The starting design is a nanobody that sits with all three CDR loops against a helix and a neighboring strand of a two-component response regulator from Limosilactobacillus reuteri. All the structures and binding outcomes here come from computation, and none has been measured.

Target sequence: MYNVLVADDHAIVRSGISYLVDLQPNFTVVDGTASGTDTYIRVEQGGIDILIMDLSMPPGENGLITTRRIHDKFPKVKIIILSMHEEQEYINKAMAQCLIF

Starting nanobody: QVQLQESGGGLVQAGGSLRLSCAASGGTFLINLMGWFRQAPGKEREFVAASQMRKDITYYADSVRGRFTISRDNAKNTVYLEMNSLKPEDTAVYYCAAALTVSSRPERPSKYDFWGQGTQVTVSS

Backbone model:
């Protein structure tokens, strides 16, 4: 069982990604975060195998910086990067594009 | 919009049982966690139980563990709270709650995005 953290500042996106991930029998979403800072803190607490990370989370540090810090400190955590173009289009794309296993 | 409707509340003698239901409608694929909270007069809303909707992962407050069971029927988008060995201190309005995102802190009301209107449970001695 792989534990997944979903990091995105839009709750609808986190919800859609969680739905798609939880359809897979070997994966389960265990938490969600809305900022790079909270994401790092949650990874540091342990129990995360896979981080699905949106780079465009404006509160706190840059998502690329957060991704680098997590990779450096917790190299066993696998990181999947999502990109988003516009807020309205993002919800539709997140439901269609969100998961690579 | 997600809507939650509770049912099954009522009056029961101490030691008795009740089963609460909460049916979700509207955008139900967005819901990943559902749970129950309760509020007695003059007290803060208190966590009772929660279930993830697509994994067999459940959570219980210590005060109800072993007496209450949460379950779900995904075909009906419904969660149930089976309440056994009821005590007068279980008397409260019981609220169904739903969250778009699962949380490692399901006991916190702030983690829930949608709330039902509540159903009264009264346990007489």

Numbering is sequential along each chain, with no antibody scheme, and residues are the binder's unless marked as the target's. In CDR1, F29 rests against target Y19, while N32 and the backbone of L30 hydrogen-bond to target S15. In CDR2, R54 lies against target Y19 and D22, and K55 bonds to the target backbone at D22, Q24 and F27. CDR3 spans helix and strand: L100 contacts target A11 and S15, V102 contacts target V29 and V30, and T101 and S104 bond to target R14 and D31, respectively. Each variant is made from, and compared with, the best design so far, the incumbent.

The first variant changes L to A at position 33 in CDR1 and S to Y at position 103 in CDR3, and is computed to be favorable. Position 33 has no lasting target contact either way, and the tyrosine only grazes target R14, V30, D31 and G32. The gains appear nearby: N32 adds a hydrogen bond to target S15, T101 meets target G32, and V102 pairs backbone to backbone with that glycine. The benefit may be indirect, and neither mutation can take sole credit. Both carry forward.

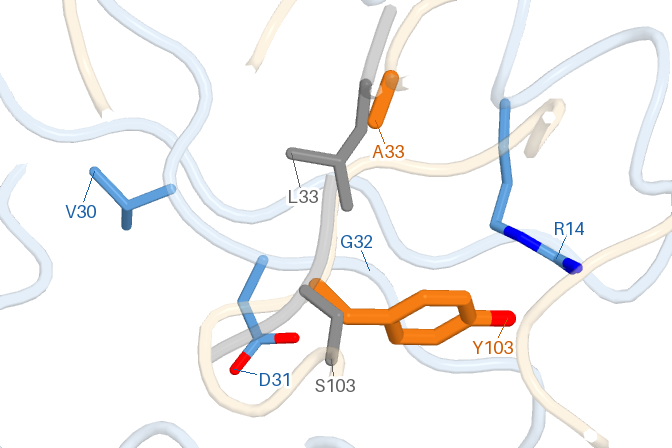
S to Y at position 103 and L to A at position 33 with target R14, V30, D31 and G32, showing old side chains in gray, new ones in orange and target residues in blue. These views use one predicted model apiece and draw its polar contacts as dashes; the text counts only contacts that most of the models share.

Changing R to H at position 54 and L to T at position 100 is computed to be strongly unfavorable. No reliable pose emerges, so only the old contacts offer clues. Histidine is shorter than arginine and mostly neutral, which may leave the acidic target D22 less well partnered, while threonine offers less nonpolar surface to target A11.

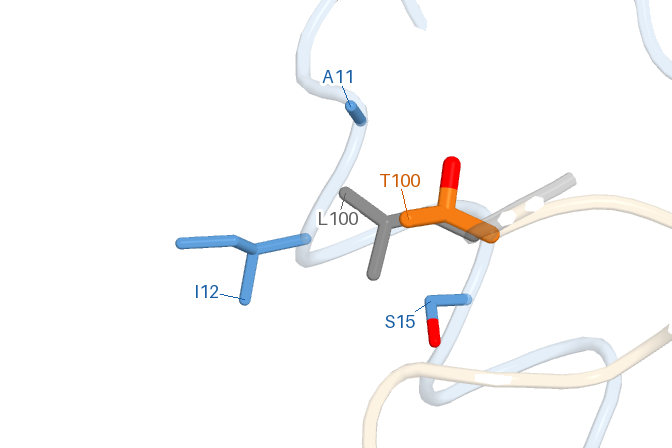
L to T at position 100, with target A11, I12 and S15.

A CDR3 variant with T to M at position 101, Y to S at position 103 and R to L at position 105 is computed to be unfavorable. Methionine trades threonine's hydrogen bond to target R14 for packing against target R14, S18, D31 and G32, while the other two positions contribute little direct contact. V102 loses its backbone bond to target G32 and S104 its packing against target D31, suggesting that the loop fits the strand less well.

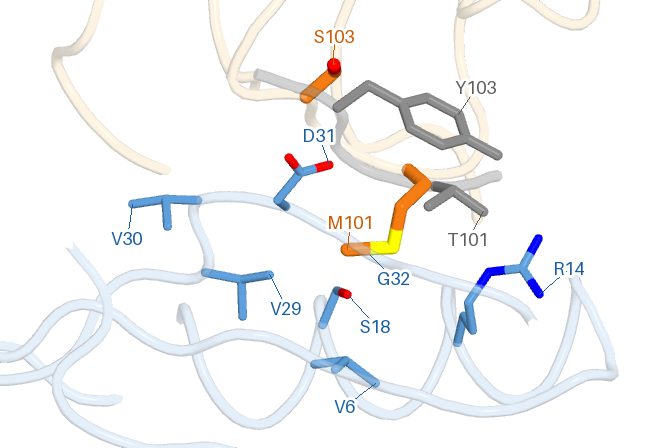
T to M at position 101 and Y to S at position 103, with target R14, S18 and V29 through G32.

Pairing R to Y at position 54 with S to R at position 104 is computed to be very unfavorable, and the binder cannot be placed with confidence. In the incumbent, S104 bonds through its backbone to target V30 and D31, and through its hydroxyl to that same aspartate. Arginine could complement the charge but may be too long for this close arrangement. The simultaneous loss of R54 beside target D22 clouds the cause.

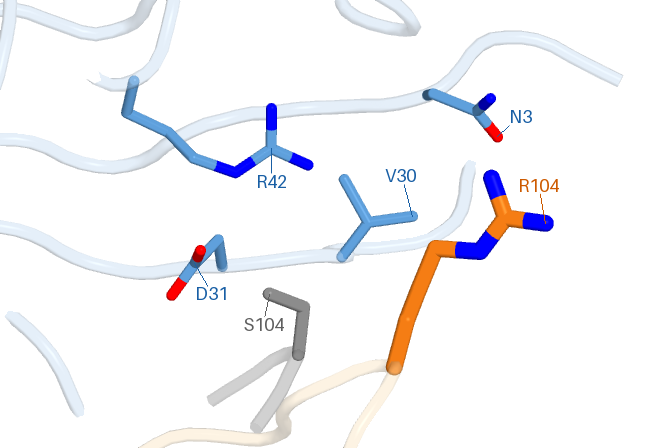
S to R at position 104, with target N3, V30, D31 and R42.

Next come R to D at position 54 and T to D at position 101, together computed to be strongly unfavorable. There is no dependable pose to inspect. Position 54 borders target D22, so repulsion between acids is a plausible cost, and any attraction between D101 and target R14 is evidently not enough to rescue the pair.

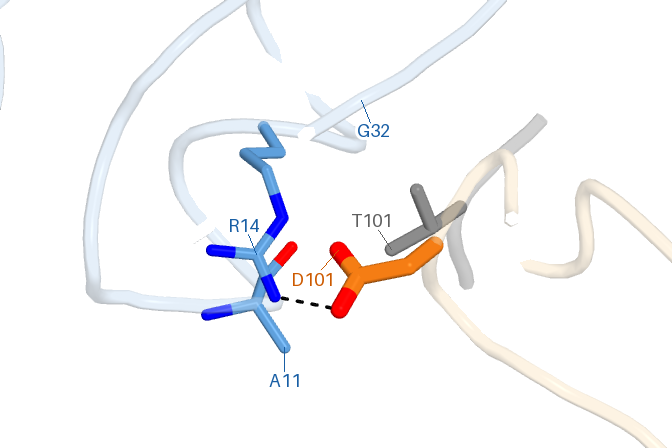
T to D at position 101, with target A11, R14 and G32.

The combination of L to I at position 30, N to L at position 32 and S to Q at position 104 is computed to be highly unfavorable, leaving the pose unresolved. Leucine cannot reproduce the side-chain hydrogen bonds from N32 to target S15, and glutamine may overshoot the spot where serine meets target D31. L30 bonds through its backbone, so the effect of isoleucine is harder to read.

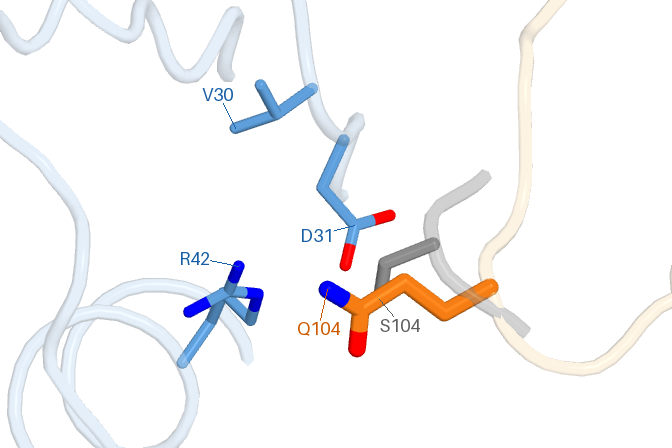
S to Q at position 104, with target V30, D31 and R42.

With F to L at position 29, I to P at position 57 and S to N at position 104, the result is computed to be strongly unfavorable. No trustworthy complex is predicted. In the incumbent, F29 only brushes target Y19, and I57 in CDR2 only brushes target T28. Proline might distort its loop, and asparagine might fit target D31 less neatly than serine.

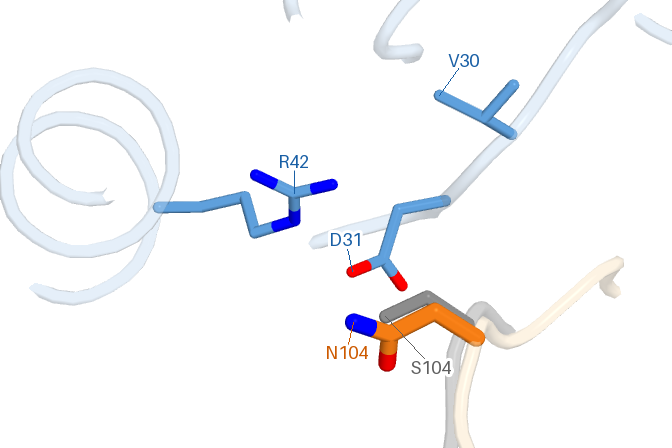
S to N at position 104, with target V30, D31 and R42.

F to L at position 29 together with S to Y at position 104 is computed to be unfavorable. L29 settles against target Y19, and Y104 keeps the backbone bonds to target V30 and D31 while reaching target R42. The serine's side-chain bond to target D31 is gone, however. One reading is that extra packing does not repay the loss of a well-placed hydroxyl.

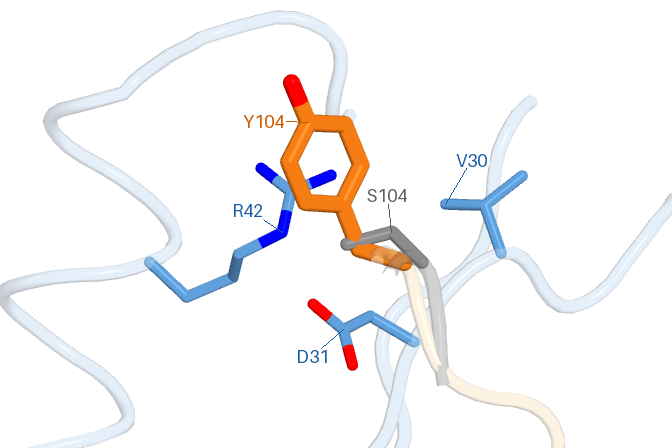
S to Y at position 104, with target V30, D31 and R42.

A variant carrying R to Y at position 54 and T to I at position 101 is computed to be very unfavorable, with no clear binding pose. It removes both the positive charge beside target D22 and the threonine hydroxyl near target R14. Losing these polar groups without compensation may be the problem, though their shares cannot be separated.

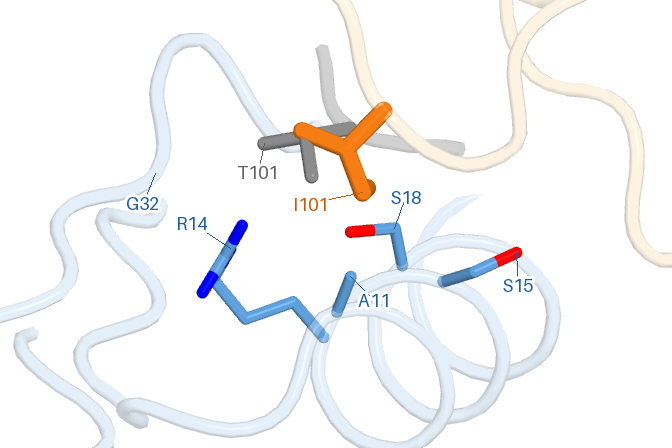
T to I at position 101, with target A11, R14, S15, S18 and G32.

Mutating F to L at position 29, R to N at position 54 and K to R at position 55 is computed to be strongly unfavorable, and the placement becomes uncertain. Lysine's compact ammonium group suits the backbone carbonyls of target D22, Q24 and F27, where the helix ends. Arginine keeps the charge, but its flat, broad tip may fit poorly there, while asparagine shortens the reach toward target Y19 and D22.

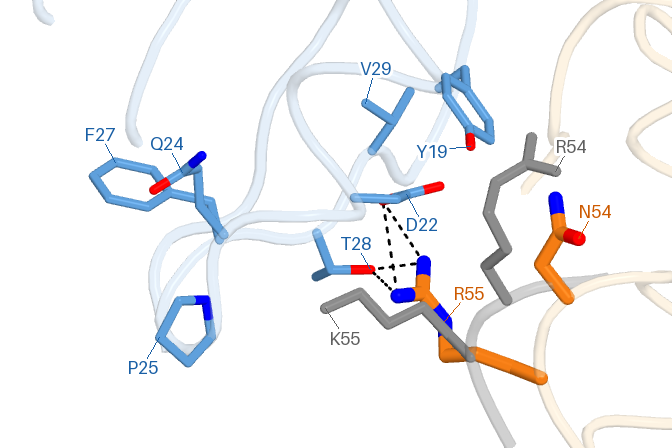
K to R at position 55 and R to N at position 54, with target Y19, D22, Q24, F27 and T28.

Taken together, F to L at position 29, N to L at position 32 and T to S at position 101 are computed to be unfavorable. L29 makes no persistent contact, L32 touches target S15 without hydrogen bonding, and S101 keeps the bond to target R14 but leaves target G32. K55 gives up its bonds to the backbone of target D22 and Q24 for a salt bridge with target D22 and a bond to target T28. Y103 also gains a bond to target R14, but the new interactions apparently fail to cover the losses.

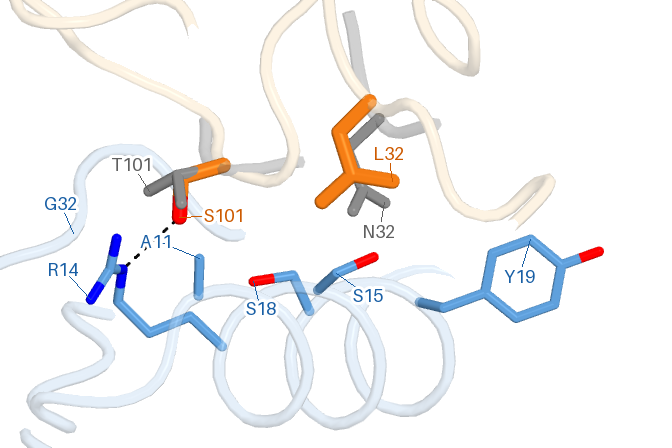
N to L at position 32 and T to S at position 101, with target R14, S15, Y19 and G32.

Another variant takes L to G at position 30, I to F at position 57 and Y to W at position 103, and is computed to be highly unfavorable. It has no convincing pose, and the old contacts explain little: L30 bonds to target S15 through its backbone, and the other two residues only skim the target. Glycine may loosen CDR1, or the larger rings may crowd the interface.

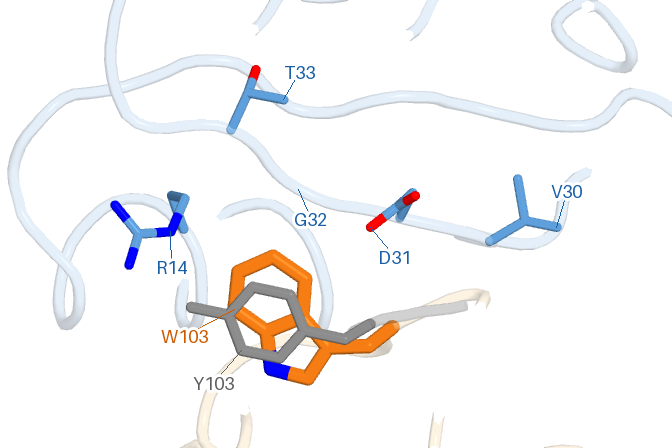
Y to W at position 103, with target R14 and V30 through T33.

Switching K to Y at position 55 and S to K at position 104 is computed to be strongly unfavorable, with the binder's position left in doubt. Tyrosine cannot mimic lysine's bonding to the target backbone at the helix end, and K104 lacks the short hydroxyl that meets target D31. Polar anchors in both CDR2 and CDR3 are probably disturbed.

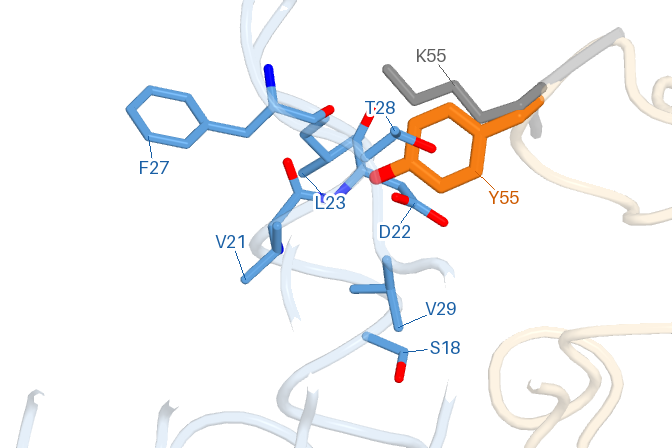
K to Y at position 55, overlaid on the incumbent's pose, with target D22, L23, F27 and T28.

In CDR1, L to F at position 30 plus N to D at position 32 is computed to be very unfavorable. No reliable complex results. Aspartate has nearly the shape of asparagine but lacks its amide donor, so it probably cannot keep the same bonds to target S15. The bulkier phenylalanine could also shift the loop along the helix.

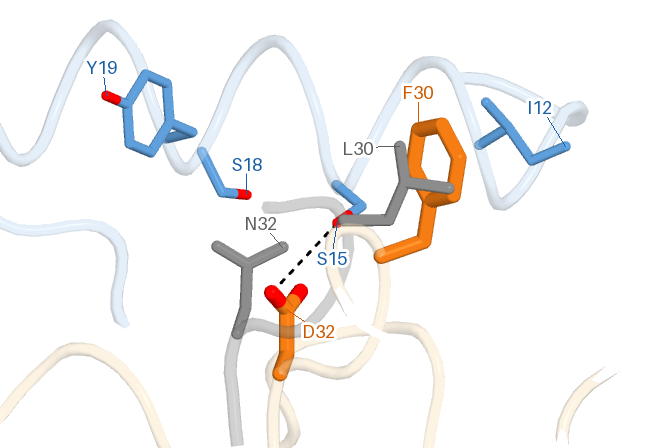
L to F at position 30 and N to D at position 32, with target I12, S15, S18 and Y19.

The set of R to P at position 54, L to R at position 100 and V to T at position 102 is computed to be strongly unfavorable and yields no settled pose. Each mutation has a plausible cost. Proline removes the long side chain against target Y19 and D22, arginine brings charge to the small nonpolar target A11, and threonine puts a hydroxyl against target V29 and V30.

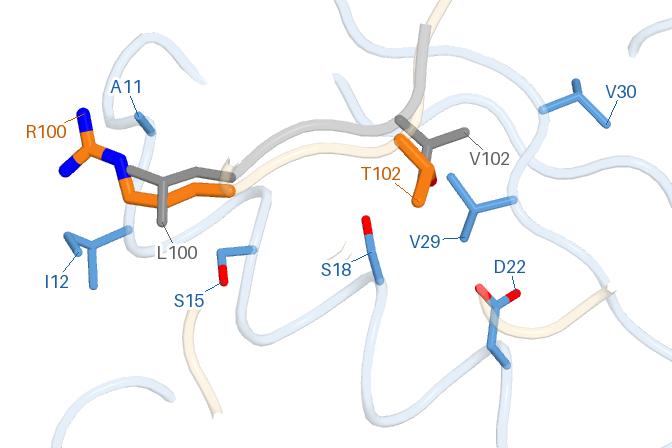
V to T at position 102 and L to R at position 100, overlaid on the incumbent's pose, with target A11, S15, V29 and V30.

Changing R to V at position 54, T to Q at position 101 and V to H at position 102 is computed to be highly unfavorable. Without a credible pose, the explanation is tentative. T101 and V102 are compact residues lying against the target strand at V29, V30 and G32, and larger polar replacements may push CDR3 away. Valine also offers less reach toward target Y19 and D22.

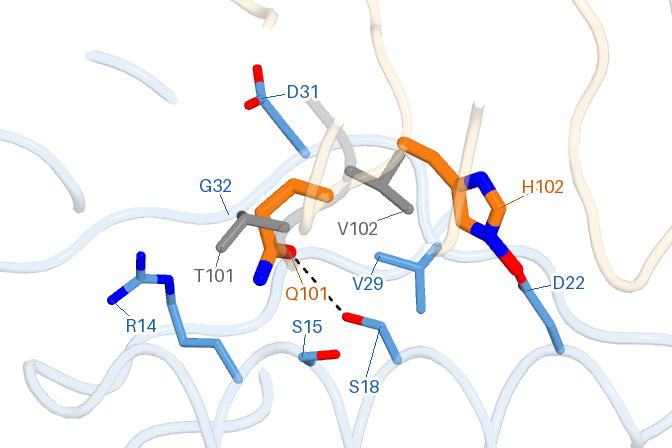
V to H at position 102 and T to Q at position 101, with target R14, S18, V29 and G32.

A variant with Q to R at position 52, R to Y at position 54 and Y to S at position 103 is computed to be favorable. Where Q52 in CDR2 only grazes target T28 and V29, R52 forms a salt bridge with target D22 and hydrogen-bonds to target T28 and the backbone of target V29. Y54 keeps the contact with target Y19, and S103 remains peripheral. Along the helix, N32 gains a bond to the backbone of target Y19, and L100 exchanges packing against target S15 for a bond from its own backbone. T101 picks up target A11 while losing its bond to target R14 and its contact with target G32.

Tyrosine at position 54 also appears in two strongly unfavorable variants, so context matters. A reasonable inference is that R52 takes over as the partner of target D22, freeing position 54 for aromatic packing, though no variant isolates this. All three mutations carry forward into the new incumbent.

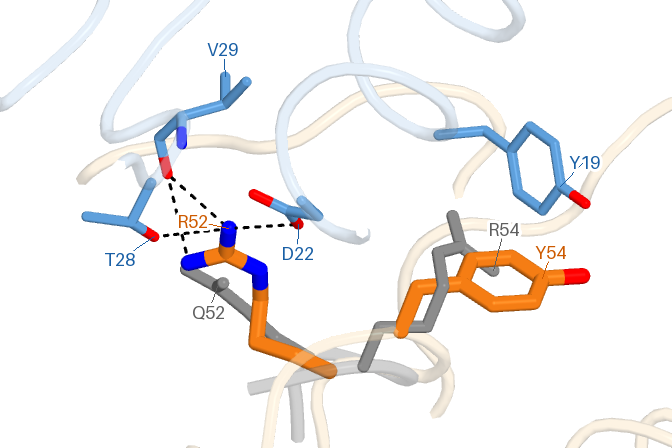
R to Y at position 54 and Q to R at position 52, with target Y19, D22, T28 and V29.

Against that incumbent, R to M at position 52 with L to R at position 100 is computed to be strongly unfavorable, and no pose is well supported. Methionine is long but cannot supply the salt bridge to target D22 or arginine's bonds to target T28 and V29. This fits an important role for R52, although the new arginine near target S15 could also be responsible.

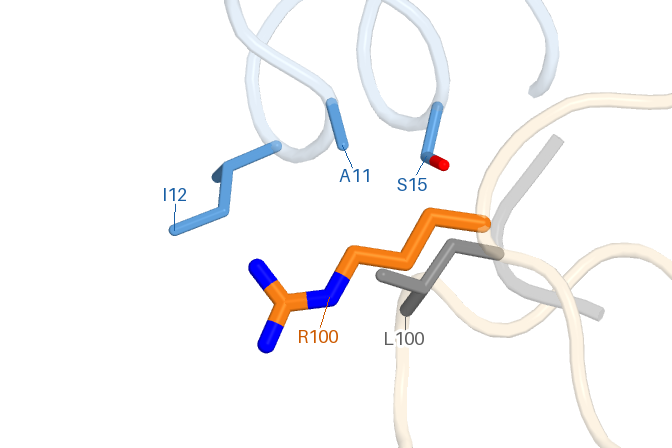
L to R at position 100, with target A11, I12 and S15.

Combining Y to D at position 54, T to L at position 101 and S to E at position 103 is computed to be very unfavorable, with no dependable placement. The ring against target Y19 disappears, and acids arrive near target D22 and D31, where repulsion is plausible. Leucine may also be too bulky for threonine's spot against target A11, R14 and S15.

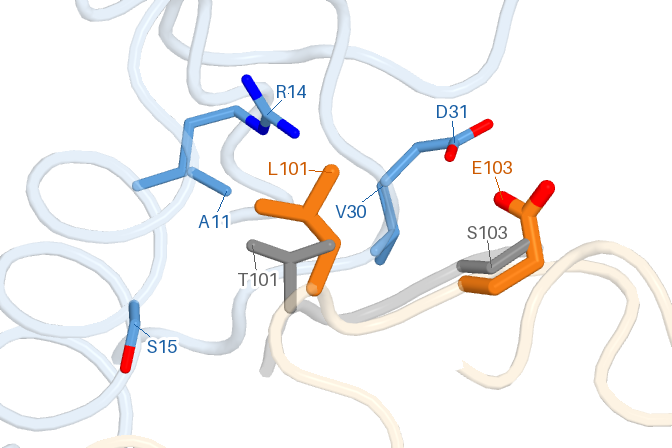
T to L at position 101 and S to E at position 103, overlaid on the incumbent's pose, with target A11, R14, S15, V30 and D31.

The best design overall carries L to A at position 33, Q to R at position 52 and R to Y at position 54, with position 103 back at its original serine. It is computed to be far more favorable than the start, and its interface is predicted with moderate confidence.

Final nanobody: QVQLQESGGGLVQAGGSLRLSCAASGGTFLINAMGWFRQAPGKEREFVAASRMYKDITYYADSVRGRFTISRDNAKNTVYLEMNSLKPEDTAVYYCAAALTVSSRPERPSKYDFWGQGTQVTVSS

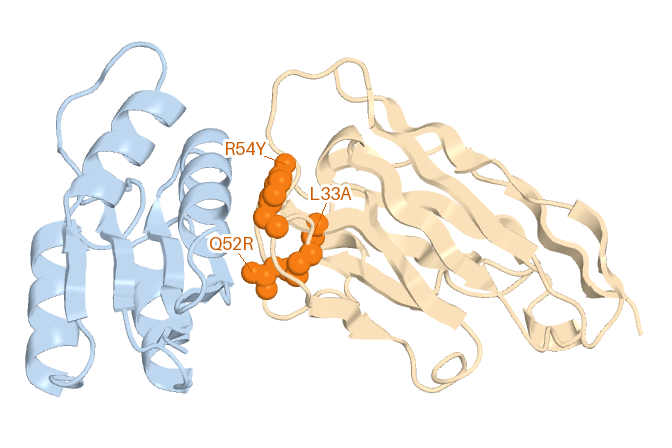
The whole final complex, with the target in pale blue, the binder in pale orange and the side chains that differ from the start as orange spheres.

For this target, the predictions favor a binder that holds the helix and the adjacent strand together. At the helix end, they favor arginine at position 52 to pair with target D22, lysine at position 55 to bond to the target backbone and, alongside R52, tyrosine at position 54 against target Y19. Around target S15, they favor an amide at position 32, supported by backbone bonds from L30 and L100. In CDR3 the preference is for compact side chains: threonine at position 101 against the helix, valine at position 102 against target V29 and V30, and serine at position 104 for target D31, with the loop's backbone paired to target V30 and G32.

The predictions disfavor designs that put acids near target D22 or D31, remove the arginine beside target D22 without supplying another, replace N32 or K55, put arginine at position 100, or enlarge positions 101, 102 and 104. Since every variant combines mutations, these preferences are inferred from patterns across variants.